Biochemist: A helical tryptophan sits among leucines and a tyrosine at this site on a putative tRNA (cytidine(34)-2'-O)-methyltransferase. The binder is a nanobody, numbered sequentially along its chain.

Target: MATLNIVMVEPEIPQNTGNVARTCAATGATLHLVGPMGFTIDDKKLKRAGLDYWHLLDIRYYATLSDFFKQNTGDFFYFSTKAPRTHTQVSYPDNSYLVFGKETAGLPEELLQKNPDSVVRIPMLEEARSLNLSNAVAIGVYEALRQWDYPRLTRIGHPRSFTW

Starting binder: QVQLQESGGGLVQAGGSLRLSCATSTHISSGYVLAWFRQAPGKEREFVAVLRWRSGRTDYANSVKNRFTISRDNAKNTVYLQMNSLKPEDTAVYYCAAVRIIIVGSSLDLDVNWGQGTQVTVSS

Co-folded model of the target and the binder:
């Protein structure tokens, strides 16, 4: 089964991160959170026994973007409204990383400049500034999944009162 | 709120096997993972195994890898821990937990639901 990774770089709004975590849980993607974040992470309810409980949820935390790149290799795709191509114009191989920036500013332009062939955008009306971060992530996730033909995902539902 | 009930603990000789069960009160579809933890007398609770319900991906503590297997039965809303080649060091109360991310105010937090535990005793 192909591996999909979602990266949130310096996310600022916890509700967006919570929504993305639900999307990752529903699809089997791994979530990577790259600090510093605009909100706190609280795991006071769990005793630490030499184990990162966030890892149990397929959630990884990194203090900096540099730490993230030191620990991760694969095919990286940077989502930005500044991109010269759409998110559907690239192929997403196994172990792809879909990288999203902070709500107020997106990804640093230096990162985009270093990776020009891997920068993509979701099409939208010219007057629109951007999509909500959690919506953008969901769109990116489901394009990669569409290309992979939705591996191990339920594709047919069953109504209560009738059959299709 | 998920309610969890462990069963299957008991006394077993070293080298033996046991299968623990964790019955859940409801269908687990809201981003939960199911995990087994254990706590030996005088020690902190430690991770044993995890099953990510929707993806089916599993992980194990190094101390139990290749000896313990976590599995599920979706029809019964039940998670199992098959424990083989048991050692005296495996003696502990074993707990089932359901874990998910939640938002509390302006923080990301973990919602952890614990079972009451089942005793496993491995004699030499």
């Amino acid at each position: 089964m192909a591996t999909l990774n979602i990266v949130m770089v310096e996310p600022e709004i916890p509700q967006n991160t919570g929504n993305v975590a639900r999307t990752c849980a529903a699809t089997g993607a791994t979530l990577h959170l790259v600090g510093p974040m605009g909100f706190t992470i609280d795991d006071k309810k769990l005793k630490r026994a030499g184990l990162d409980y966030w890892h149990l949820l397929d959630i990884r935390y990194y203090a900096t973007l540099s730490d993230f790149f030191k620990q991760n290799t694969g095919d990286f795709f940077y989502f930005s409204t500044k991109a010269p191509r759409t998110h559907t114009q690239v192929s997403y191989p196994d172990n792809s990383y879909l990288v999203f920036g902070k709500e107020t500013a997106g990804l640093p332009e230096e990162l985009l400049q270093k990776n020009p062939d891997s920068v993509v955008r979701i099409p939208m009306l010219e007057e629109a500034r951007s999509l909500n971060l959690s919506n953008a992530v969901a769109i990116g996730v489901y394009e990669a999944l569409r290309q992979w033909d939705y591996p191990r995902l339920t594709r047919i539902g069953h109504p209560r009162s009738f059959t299709w | 709120q998920v309610q969890l009930q462990e069963s299957g603990g008991g006394l077993v000789q070293a080298g033996g096997s046991l299968r623990l069960s964790c019955a859940t009160s409801t269908h687990i579809s809201s981003g939960y993972v199911l995990a087994w933890f254990r706590q030996a007398p005088g020690k902190e609770r430690e991770f044993v195994a995890v099953l990510r319900w929707r993806s089916g991906r599993t992980d194990y503590a190094n101390s139990v890898k290749n000896r313990f297997t976590i599995s599920r039965d979706n029809a019964k809303n039940t998670v199992y821990l098959q424990m083989n080649s048991l050692k005296p060091e495996d003696t502990a109360v074993y707990y089932c937990a359901a874990v998910r991310i939640i938002i509390v105010g302006s923080s990301l937090d973990l919602d952890v639901n614990w079972g009451q535990g089942t005793q496993v005793t491995v004699s030499s």

Structural biologist: Every structure and outcome here is computed, with nothing measured in a lab. Each round's mutations go into the reference, the best binder so far.

Biochemist: In what direction, if any, would L110→D move binding?

Structural biologist: Sharply downward, by prediction, so the reference stands. This CDR3 leucine rests against target L46 and Y53. The aspartate variant has no reliable placement, plausibly because burying a charge there is costly.

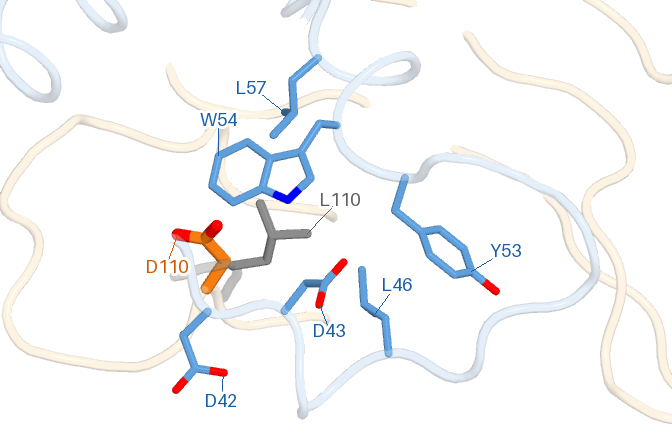
L110→D overlaid on the earlier pose near target L46 and Y53, with the old side chain gray, the new orange and target residues blue. These views use one predicted model apiece and draw its polar contacts as dashes; the discussion ignores those that don't recur across predictions.

Biochemist: Does the nanobody bind better with I101→L?

Structural biologist: Yes, it is predicted to, and this becomes the reference. The CDR3 isoleucine touches target W54 and I59, whereas leucine keeps only W54, so the contacts don't explain the gain.

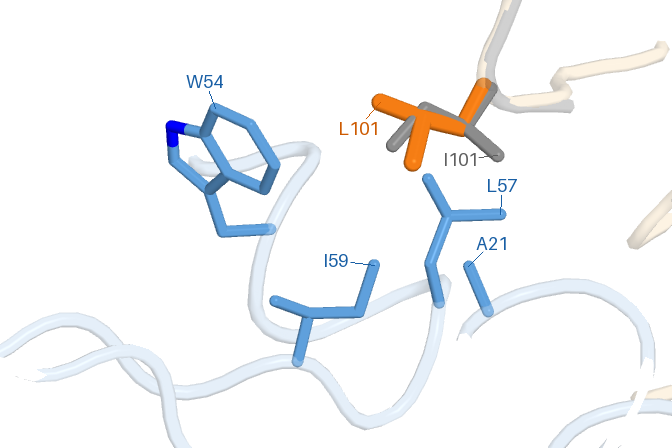
I101→L beside target A21, W54, L57 and I59.

Biochemist: How does L108→T/L110→R compare with the reference?

Structural biologist: It is predicted to underperform badly and is dropped. Binder L108 nestles among target P14, T17, F39 and I41, pairing its backbone with T40 and D42, while binder L110 covers target L46 and Y53. No dependable pose emerges for the variant. Both patches probably prefer nonpolar partners, though either mutation could be responsible.

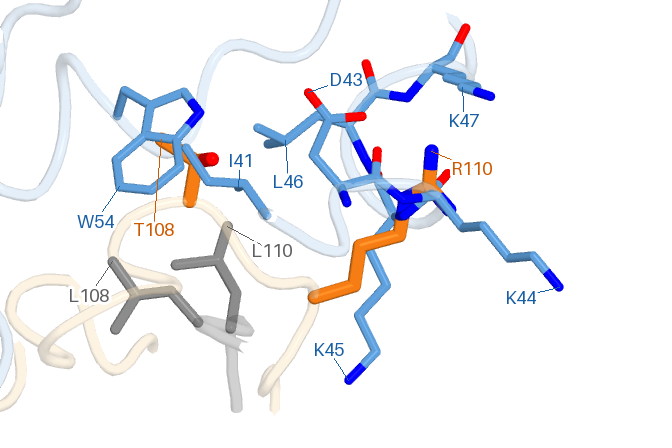
L108→T/L110→R overlaid on the earlier pose near target I41, K45, L46 and W54.

Biochemist: Does R54→L/L110→I make the binder less effective?

Structural biologist: No, more effective in the prediction, and both carry forward. In CDR2, R54 only grazes target A25, whereas leucine lies against R22, A25 and A26. Binder I110 keeps target L46 and Y53, although framework F37 loses that tyrosine. Leucine plausibly suits the alanine patch better, but the mutations aren't separated.

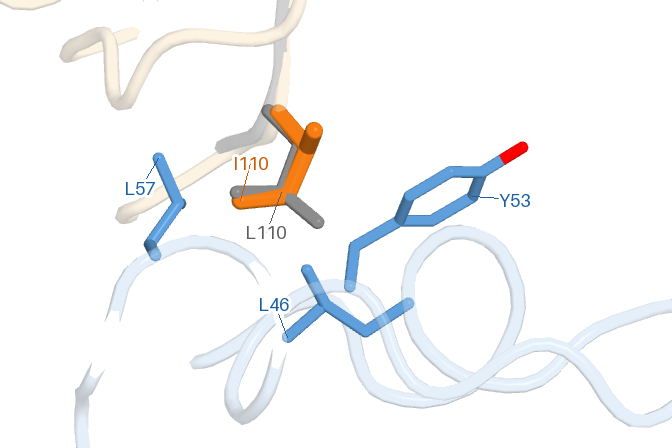
L110→I beside target L46, Y53 and L57.

Biochemist: I need something at least as good as the reference. Does L54→F/I103→G/V112→Q clear that bar?

Structural biologist: No, its predicted binding falls short. Binder F54 keeps the target alanines but loses R22. In CDR3, G103 only skims target P14, where isoleucine makes firm contact, and Q112 trades target Y53 for K45 and L46. Binder R100 also nears the like-charged target R22. Lost nonpolar contact and repulsion may both contribute.

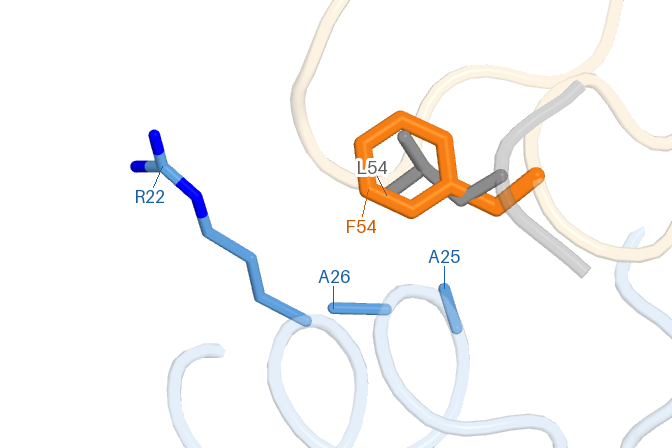
L54→F beside target R22, A25 and A26.

Biochemist: For R52→H, which way does binding change, if at all?

Structural biologist: Downward: predicted binding deteriorates, so arginine stays. This CDR2 residue hydrogen-bonds to the backbone of target H55 and L56 and leans on D58. Histidine loses the H55 bond, perhaps for lack of reach. Binder R57 also loses its bond to target G28.

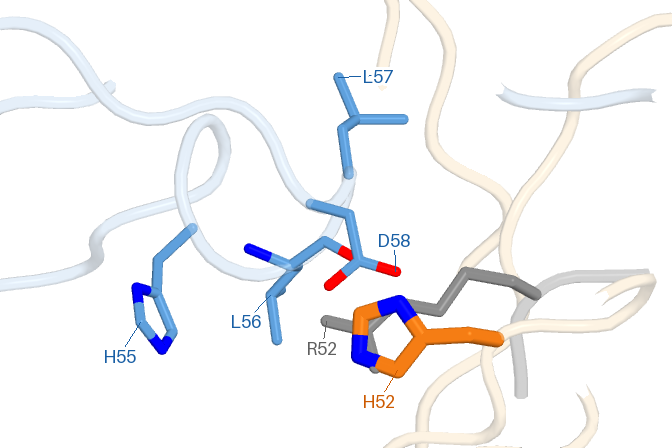
R52→H beside target H55, L56, L57 and D58.

Biochemist: Where, if anywhere, would V50→K move binding?

Structural biologist: Predicted binding stays about level, and valine remains. In CDR2, V50 touches target L56. Lysine keeps that contact, forms a salt bridge with target D58 and bonds to the H55 and L56 backbone. Binder R52 loses those same hydrogen bonds, suggesting an exchange of roles with little net gain.

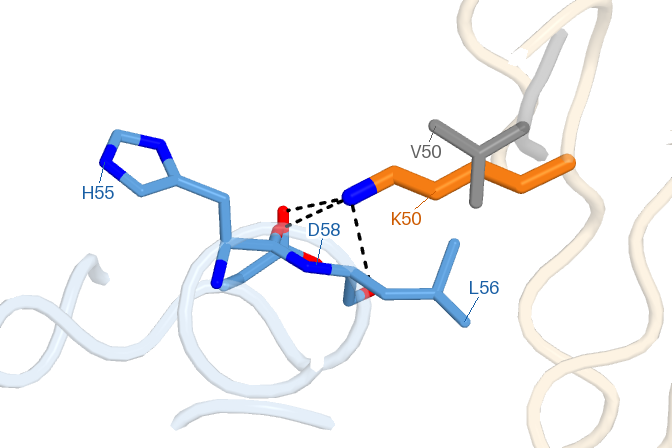
V50→K beside target H55, L56 and D58.

Biochemist: Is binding better with I103→V/V104→S/D109→G?

Structural biologist: Yes, better as modelled, and these CDR3 mutations join the reference. Binder V103 keeps target P14 and adds Q15, while position 104 has no consistent partner either way. Removing binder D109 sacrifices a salt bridge to target K45 but may relieve repulsion from D42. Next door, binder I110 gains target W54 and L57. No single mutation can take the credit.

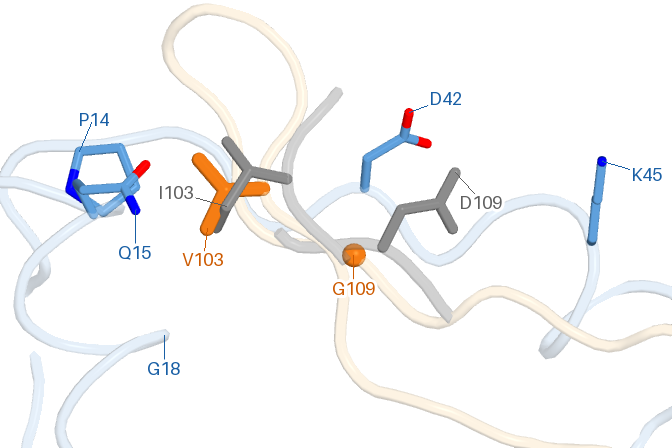
I103→V/D109→G with target P14, Q15, D42 and K45.

Biochemist: How does G31→D fare against the reference?

Structural biologist: It is expected roughly to match it, and isn't adopted this round. The CDR1 glycine has no stable contact, while aspartate forms a salt bridge with target R22. The cost of shedding water may offset that attraction.

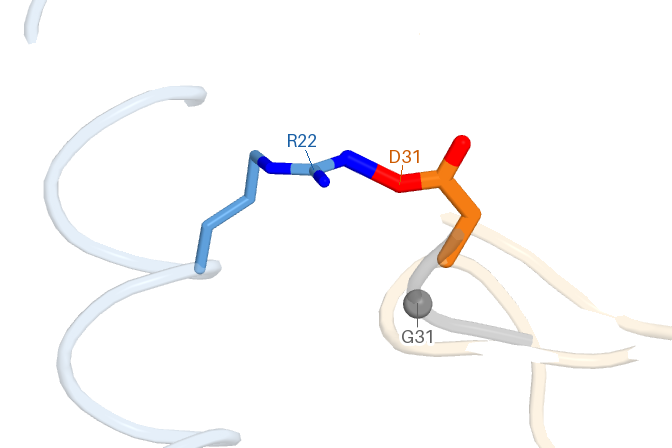
G31→D beside target R22.

Biochemist: Does S55→G/S106→A/I110→L render the binder less effective?

Structural biologist: Yes, less effective by prediction, so it is set aside. Leucine at binder position 110 retains target L46 and Y53 but loses W54 and L57. In CDR2, G55 gives up faint contacts with target A25 and G28, while CDR3's A106 brushes the same residues as serine. Isoleucine's branching may fit better, although that mutation isn't isolated.

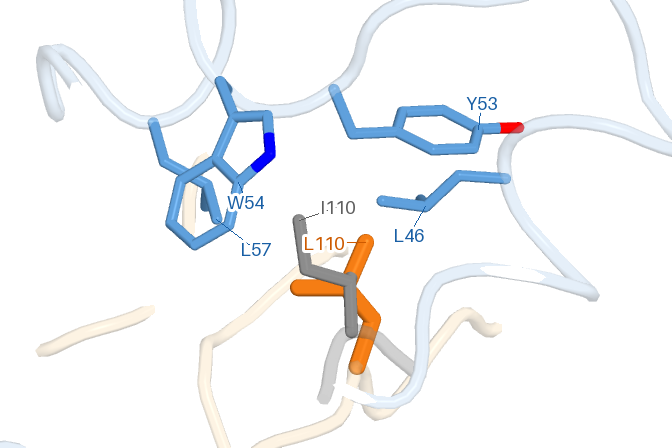
I110→L among target L46, Y53, W54 and L57.

Biochemist: Is R52→V/R57→H/L101→V at least as good as the reference?

Structural biologist: No, it is predicted to fall far short. Both CDR2 salt bridges to target D58 disappear, along with the bonds to its H55 and L56 backbone. Binder V101 meets target A21 instead of W54 and I59. Polar anchoring and nonpolar fit probably both suffer.

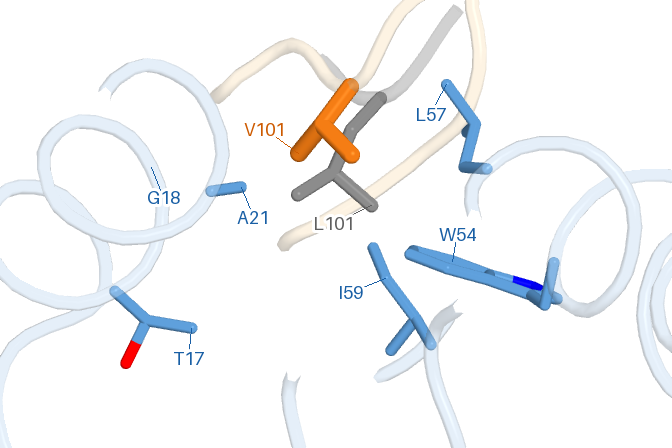
L101→V near target A21, W54, L57 and I59.

Biochemist: What direction, if any, does binding take with G31→D/V33→P/G105→K?

Structural biologist: Upward: computed binding improves, making this the reference. In CDR1, P33 touches target L57 as valine does, and D31 has no lasting partner this time. In CDR3, K105 grazes target P14, like glycine, and also Q15. The benefit may be indirect, through loop shape: binder L101 gains target L57, and binder S104 gains a backbone hydrogen bond with target Q15.

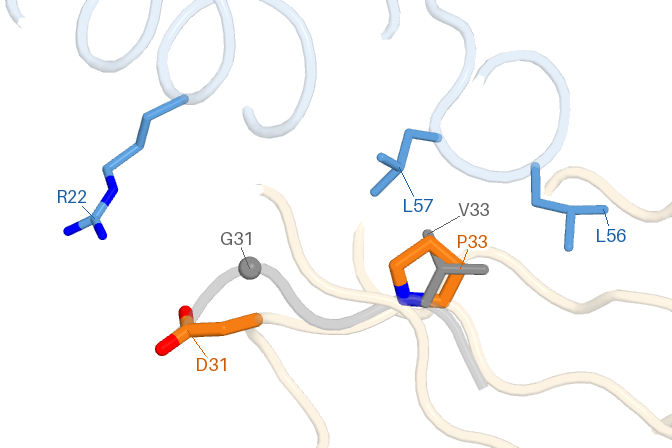
G31→D/V33→P with target R22, L56 and L57.

Biochemist: Would S30→L shift binding either way?

Structural biologist: It stays about put in the prediction, so serine remains. Neither residue at this CDR1 position engages the target consistently, so the extra nonpolar surface seems to go unused.

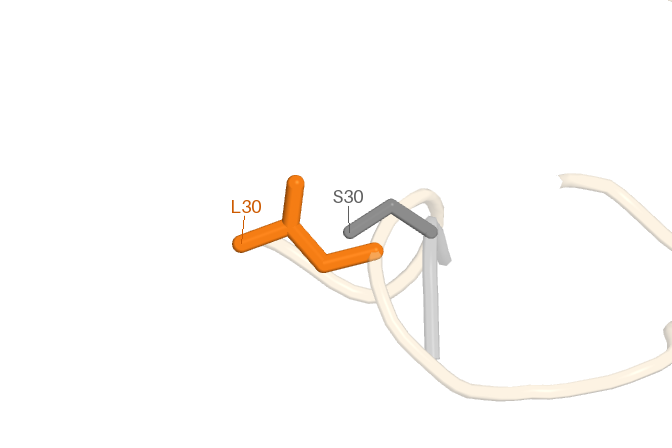
S30→L, with no target residue near enough to draw.

Biochemist: Does the nanobody bind better with K105→H/S107→Q/I110→F?

Structural biologist: No, worse as modelled, and the reference holds. Binder position 105 remains peripheral, and Q107 loosens serine's contact with target T40. Binder F110 keeps isoleucine's partners and adds a backbone hydrogen bond with target K45. However, binder F37 loses target Y53, and binder L101 loses target W54 and I59. The bulky ring may displace its neighbors.

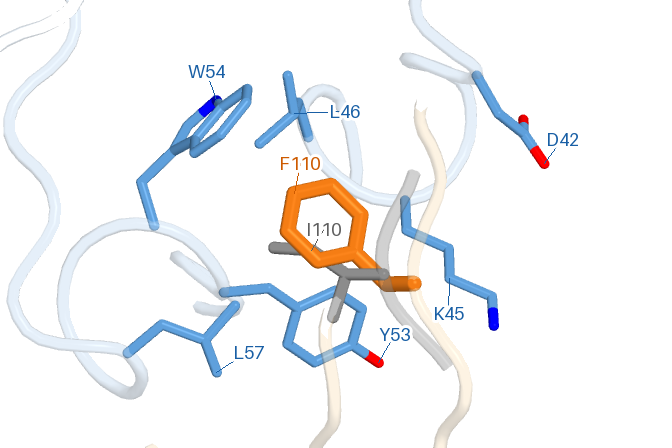
I110→F among target K45, L46, Y53, W54 and L57.

Biochemist: How does R52→K/R57→N/V99→T compare?

Structural biologist: It is expected to underperform the reference by a wide margin. Binder K52 preserves the salt bridge to target D58 but not the backbone bonds. Binder N57 loses target D58 and G28, and CDR3's T99 keeps target L57 but loses Y53. The losses probably compound.

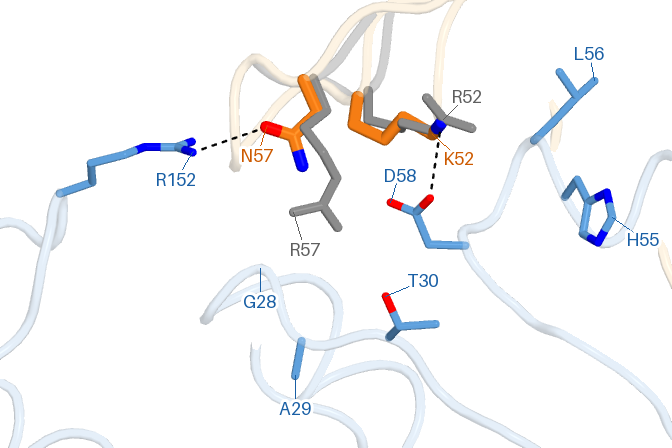
R52→K/R57→N near target G28, H55, L56, D58 and R152.

Biochemist: Which design comes out best overall?

Structural biologist: The one carrying G31→D/V33→P/R54→L/I101→L/I103→V/V104→S/G105→K/D109→G/L110→I. Its predicted binding is far better than the starting design's, with a confidently modelled interface.

Final binder: QVQLQESGGGLVQAGGSLRLSCATSTHISSDYPLAWFRQAPGKEREFVAVLRWLSGRTDYANSVKNRFTISRDNAKNTVYLQMNSLKPEDTAVYYCAAVRLIVSKSSLGIDVNWGQGTQVTVSS

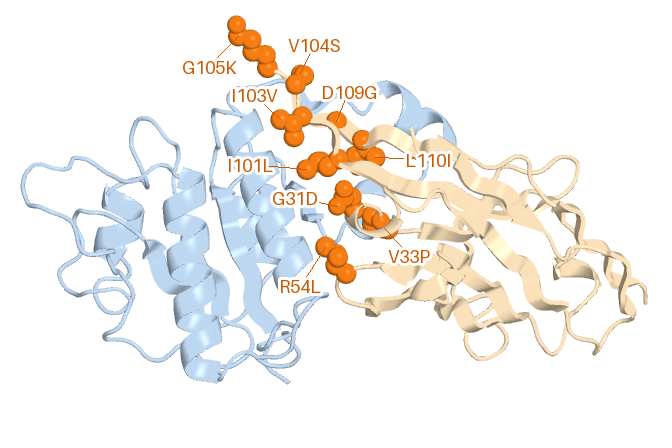
The final complex, with the target pale blue, the binder pale orange and mutated side chains as orange spheres.

Biochemist: What does this target want from a binder?

Structural biologist: The predictions favor aliphatic side chains around target W54, supplied by binder L101, L108 and I110. Binder F37, F47 and V50 cover target L56, and binder V99 meets target Y53 and L57. Binder L54 lies on the alanine patch, while CDR3's backbone pairs with target T40 and D42.

They also favor arginines at binder positions 52 and 57, which reach both target D58 and the target backbone. They disfavor charge at binder position 110 and histidine at 52. Less certainly, since these mutations come in combinations, they argue against threonine at 108, glycine at 103 and phenylalanine at 54 or 110. An added salt bridge alone brings no clear predicted gain.